User: My target is an N-acetyltransferase domain-containing protein from Thermoplasmatales: MSVVVKKLVEEDAEIVQEIATASWNFTYKGIYDYEYIEHWLTDHYSLEGIKKDLRKSLSEDGLLFLGAFTDSLCVGFMECKFSHGEADLLRLYVRPEKVGQGYGKALLQHAENLFVKHSIKKCILEVNLKNSRAIIFYKNFGFRITEIRDDDYLMVKDYQTF

My starting binder is a nanobody: EVQLVESGGGVVQPGGSLRLSCVASRITVSKDIMAWYRQTPGNQRDWLATIQIDGLEIYADSVKGRFTVSRDNAKNTVYLQMNSLRPEDTALYYCRDFQYSYWGQGTLVTVSS

Where does it sit?

Advisor: On a patch formed by target L129, I145, I148 and Y153, bordered by K130 and R144. Numbering runs sequentially along each chain, without an antibody scheme. Every structure and binding outcome here is computed, not measured. Each mutant is compared with the parent, the best design so far.

User: Binder I33, in CDR1, rests against target L129 and K130. What happens to binding with I33→W?

Advisor: It probably deteriorates. No reliable pose emerges, perhaps because tryptophan is too bulky here.

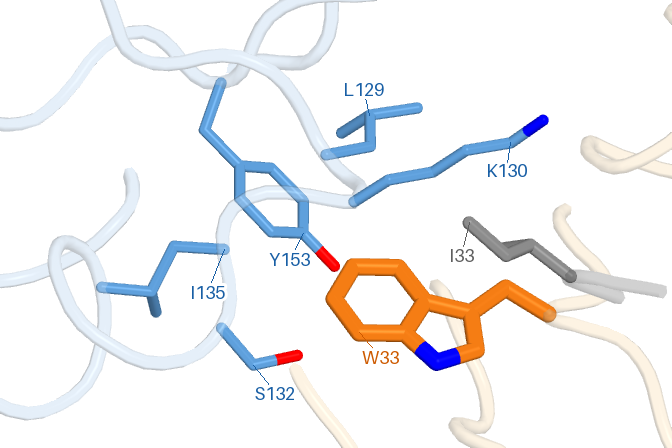
I33→W, with the old side chain gray, the new orange, and target residues including L129 and K130 blue. Throughout, dashed lines are the polar contacts of just the one model drawn; some don't hold up in repeat predictions, and the text doesn't count them.

User: Binder I58 contacts target I145 and Y153, binder Y59 grazes I145, and binder F98 meets L129 and I148. How does I58→F/Y59→I/F98→W alter the interaction?

Advisor: It is predicted to weaken. The binder's placement becomes uncertain, and no single replacement can be blamed.

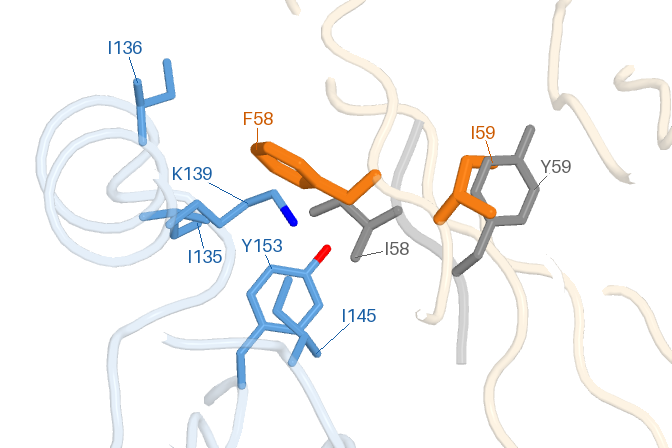
I58→F/Y59→I near target I145 and Y153.

User: In CDR2, Q52 hydrogen-bonds to target Y153 and the L129 backbone, while I58 touches target I145 and Y153. Would Q52→H/I58→L be preferred over the parent?

Advisor: Yes, it is predicted to bind better and becomes the parent. H52 keeps both hydrogen bonds and packs against both partners, and L58 additionally reaches target K139. Binder W47 trades target T146 for Y153. Closer packing may explain the gain, though neither replacement is tested alone.

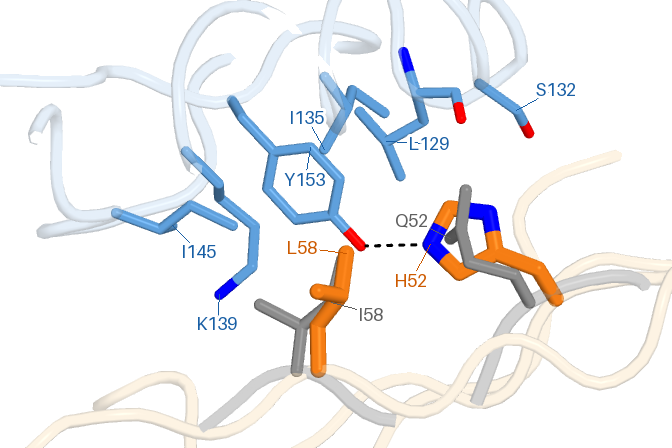
Q52→H/I58→L with target L129, K139, I145 and Y153.

User: Binder L58 lies against target K139, I145 and Y153, and binder F98 against L129 and I148. If we make L58→R/F98→A, do we lose affinity?

Advisor: Yes, predicted affinity falls sharply, with no dependable pose. Adding charge at one hydrophobic contact while stripping another is a plausible cause.

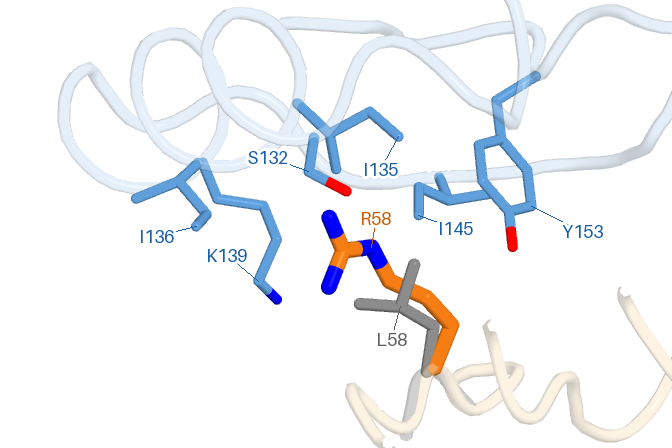
L58→R laid onto the parent's pose, near target K139 and I145.

User: I33→V/F98→R changes two residues touching target L129. Which binds more tightly, mutant or parent?

Advisor: The parent, by a wide predicted margin. The mutant finds no convincing placement, possibly because both replacements disturb packing around L129.

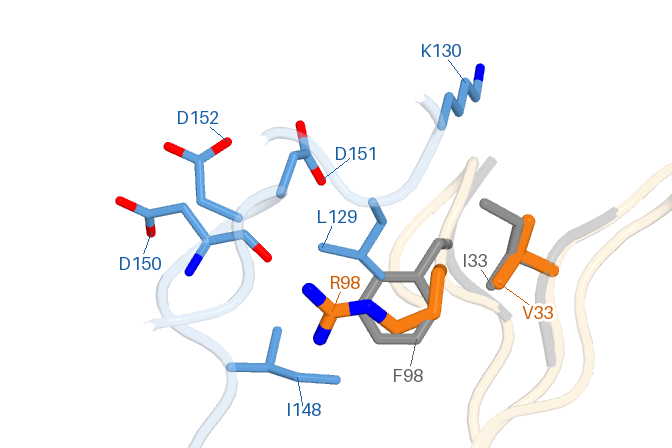
I33→V/F98→R overlaid on the parent's pose, near target L129, I148 and D150.

User: What happens with I33→M/L58→R, where the old residues touch target L129 and K130, and K139, I145 and Y153, respectively?

Advisor: Binding is expected to deteriorate greatly, and the pose is uncertain. Arginine may sit badly near positive K139, but methionine could also contribute.

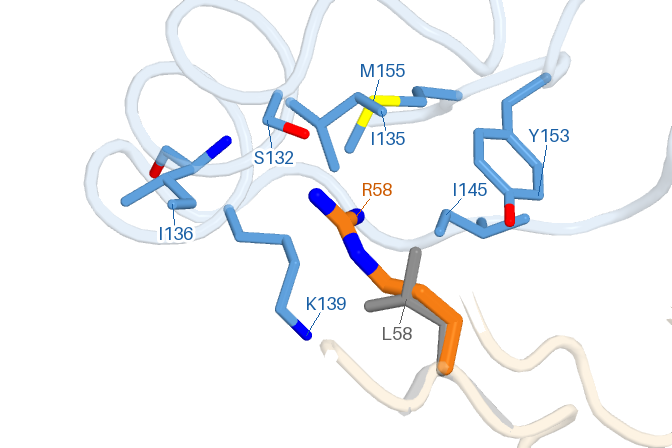
L58→R superimposed on the parent's pose, near target I135, K139 and Y153.

User: How does I33→V alone, beside target L129 and K130, alter the interaction?

Advisor: The modelled interaction is greatly diminished. Valine holds no stable target contact, suggesting that one carbon less leaves it short of reach.

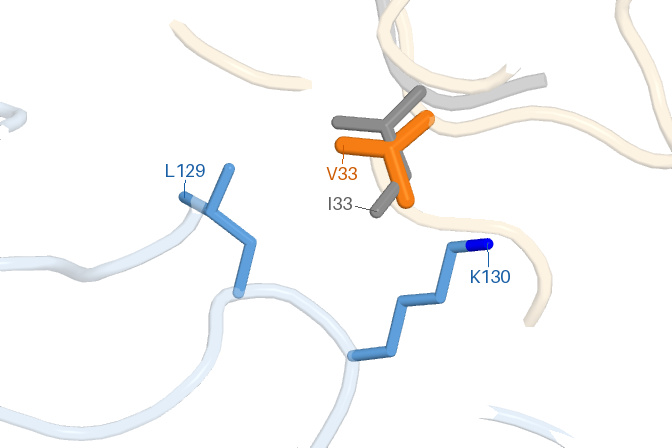
I33→V beside target L129 and K130.

User: Binder I53 and E57 make no lasting contact, while F98, in CDR3, touches target L129 and I148. Would I53→P/E57→L/F98→M be preferred?

Advisor: Yes, predicted binding improves, and all three carry forward. M98 keeps the same partners, and P53 and L57 still lack steady contacts. Flexible methionine might fit better, or proline might stiffen CDR2, but the contacts don't settle it.

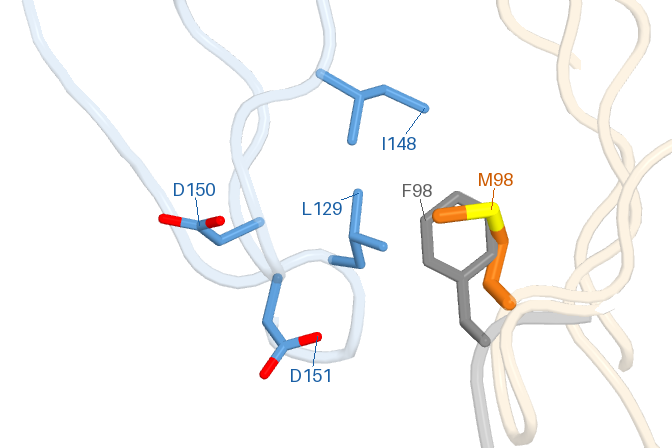
F98→M beside target L129 and I148.

User: If we make I33→Y, at the contact with target L129 and K130, do we lose affinity?

Advisor: Yes, computed affinity drops steeply. Tyrosine touches the same residues, so the contacts alone don't explain the loss.

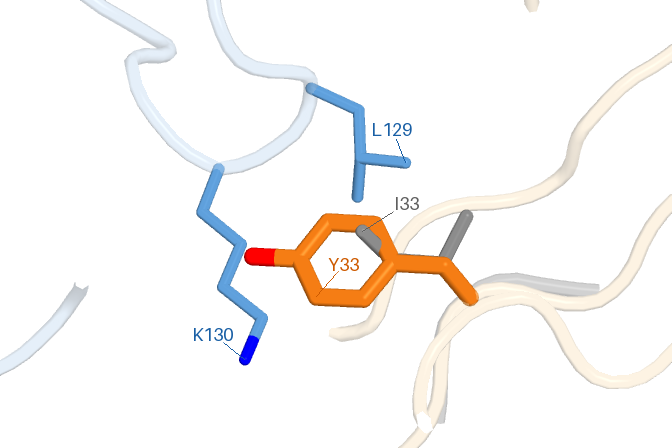
I33→Y with target L129 and K130.

User: Binder Y59 now has no consistent target contact. Which binds more tightly, Y59→F or the parent?

Advisor: Neither; they look equivalent in the predictions, so tyrosine stays. Phenylalanine also makes no steady contact, and the hydroxyl seems to matter little.

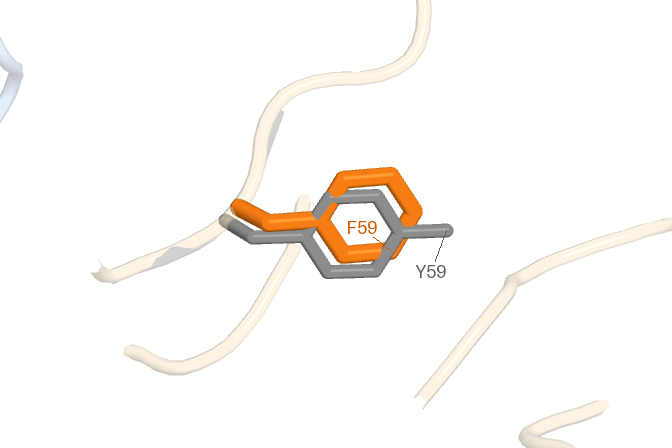
Y59→F, with no target residue close enough to draw.

User: Binder L56 brushes S132, I135 and I136 on a target helix. What happens with L56→F?

Advisor: Predicted binding deteriorates badly. There is no trustworthy pose; the ring may be hard to accommodate against the helix.

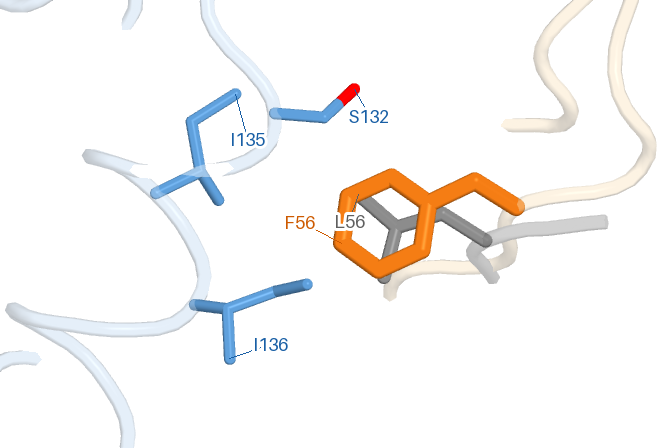
L56→F near target S132, I135 and I136.

User: S101, in CDR3, has no regular partner on the target. How does S101→K alter the interaction?

Advisor: The modelled interaction is enhanced, and this mutant becomes the parent. K101 forms a salt bridge with target D151, probably because lysine supplies the reach and positive charge that serine lacks.

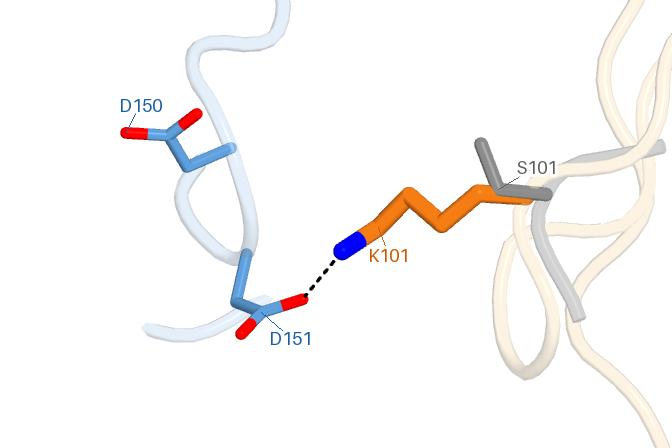
S101→K near target D150 and D151.

User: Binder L58 now nestles among target I135, K139, I145 and Y153. Would L58→V be preferred?

Advisor: No, the parent is predicted to bind better. Valine retains only I145. Binder K64 no longer sits near the like-charged K139, but the lost packing apparently outweighs that relief.

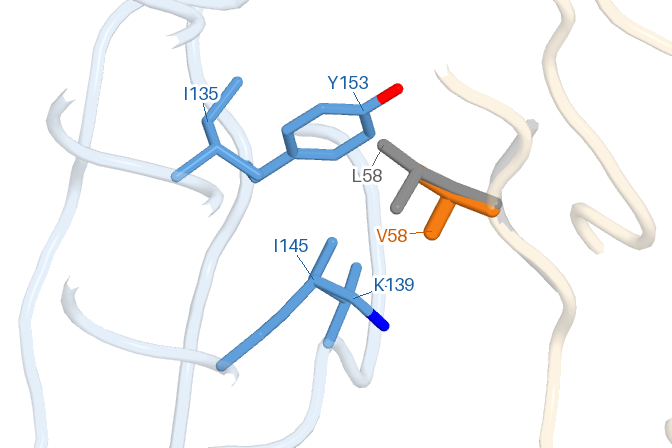
L58→V with target I135, K139, I145 and Y153.

User: Binder I33 touches target L129 and K130, and binder L56 now leans on I136. Does I33→L/L56→I cost affinity?

Advisor: Yes, predicted affinity falls. Both positions keep their partners, so altered branching may matter, though at which position is unclear.

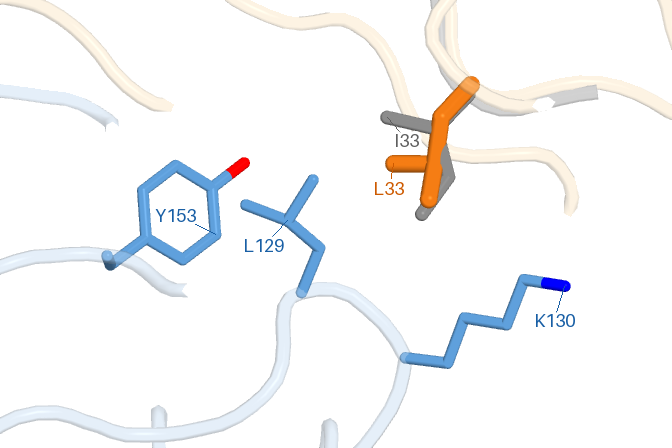
I33→L near target L129, K130 and Y153.

User: Binder T50 packs against and hydrogen-bonds to target Y153. Which binds more tightly, T50→W or the parent?

Advisor: The parent is expected to, by far. The mutant has no reliable pose. Tryptophan removes the hydroxyl and probably crowds Y153.

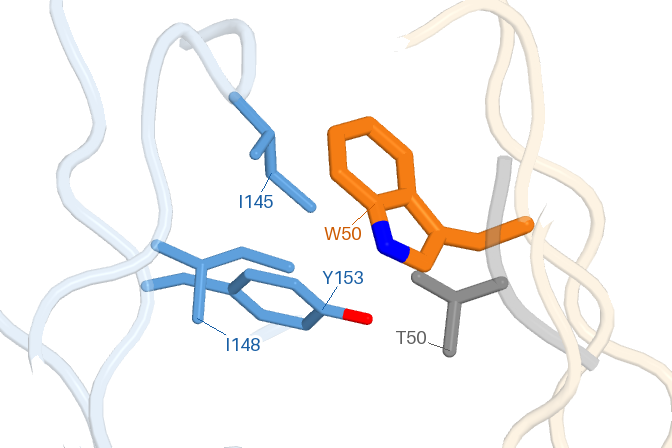
T50→W near target I145, I148 and Y153.

User: Binder L56 meets target I136, and binder L58 meets I135, K139, I145 and Y153. What happens with L56→Y/L58→G?

Advisor: Modelled binding deteriorates severely. Y56 picks up I135, K139 and I145, but G58 holds no contact, and binder T50 loses its hydrogen bond to Y153. Tyrosine seemingly cannot stand in for the missing leucine side chains.

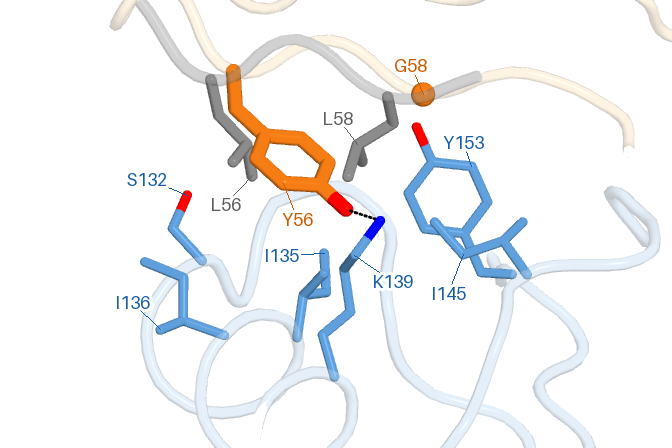
L56→Y/L58→G with target I135, I136, K139, I145 and Y153.

User: How does I33→N, putting a polar group where isoleucine meets target L129 and K130, alter the interaction?

Advisor: It is strongly diminished in the prediction. N33 hydrogen-bonds to the L129 backbone, and binder H52 gains a hydrogen bond to target S132, but these apparently cannot replace isoleucine's nonpolar fit.

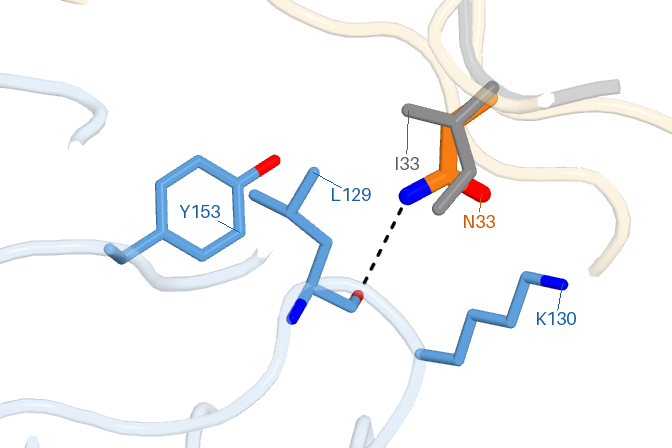
I33→N beside target L129, K130 and Y153.

User: Binder L56 contacts target I136, and binder M98 contacts L129 and I148. Would L56→F/M98→F be preferred?

Advisor: No, the parent is predicted to bind far better. F56 touches target S132, I135 and I136, and F98 keeps methionine's partners. However, binder D54 loses its hydrogen bond to S132, and binder D61 its salt bridge with target R144. L56→F is a suspect, having hurt on its own, but M98→F may contribute.

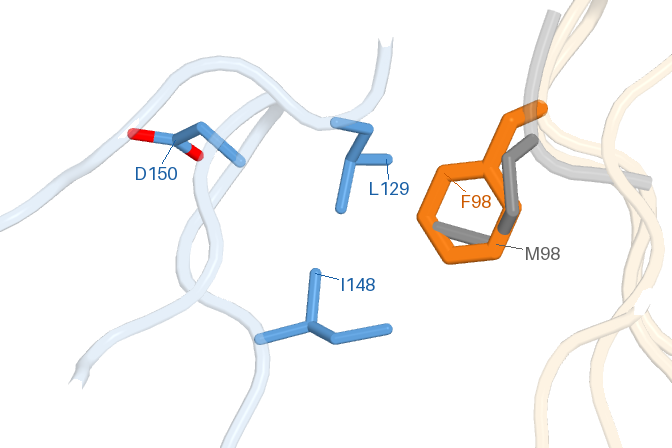
M98→F near target L129, I148 and D150.

User: Which design is best overall?

Advisor: The one carrying Q52→H/I53→P/E57→L/I58→L/F98→M/S101→K: EVQLVESGGGVVQPGGSLRLSCVASRITVSKDIMAWYRQTPGNQRDWLATIHPDGLLLYADSVKGRFTVSRDNAKNTVYLQMNSLRPEDTALYYCRDMQYKYWGQGTLVTVSS

Its modelled interface is confident, and its predicted binding is far better than the starting design's.

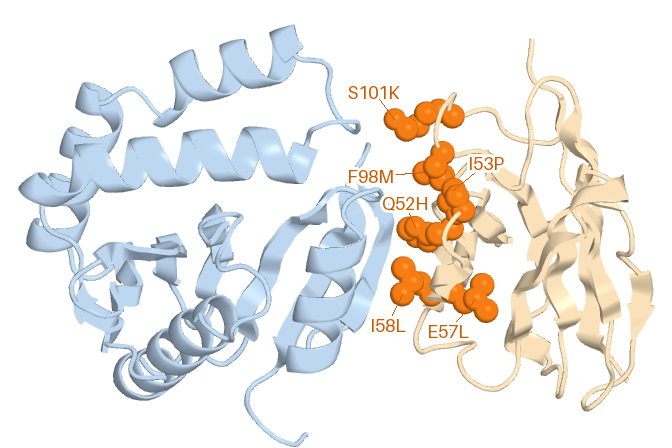
The final complex, with the target pale blue, the binder pale orange and the replaced side chains as orange spheres.

User: What does this target want from a binder?

Advisor: The predictions favor medium-sized nonpolar side chains over its hydrophobic patch: I33 against target L129 and K130, L56 against I136, L58 among I135, K139, I145 and Y153, and M98 against L129 and I148. Framework W47 adds packing, while binder T50 and H52 hydrogen-bond to target Y153. The gains involving binder H52, L58 and M98 come only in combinations, so their individual shares are uncertain.

Around that core, the predictions favor polar partners: binder D54 for target S132, binder D61 for target R144, and binder K101 for target D151.

They disfavor aromatic bulk at binder positions 33, 50 and 56, and shorter side chains at 33 and 58. Mutants with arginine at 58 or 98 also fare poorly, though always alongside another replacement. Isoleucine at 33 looks especially worth keeping, since every mutant that replaces it has weaker predicted binding.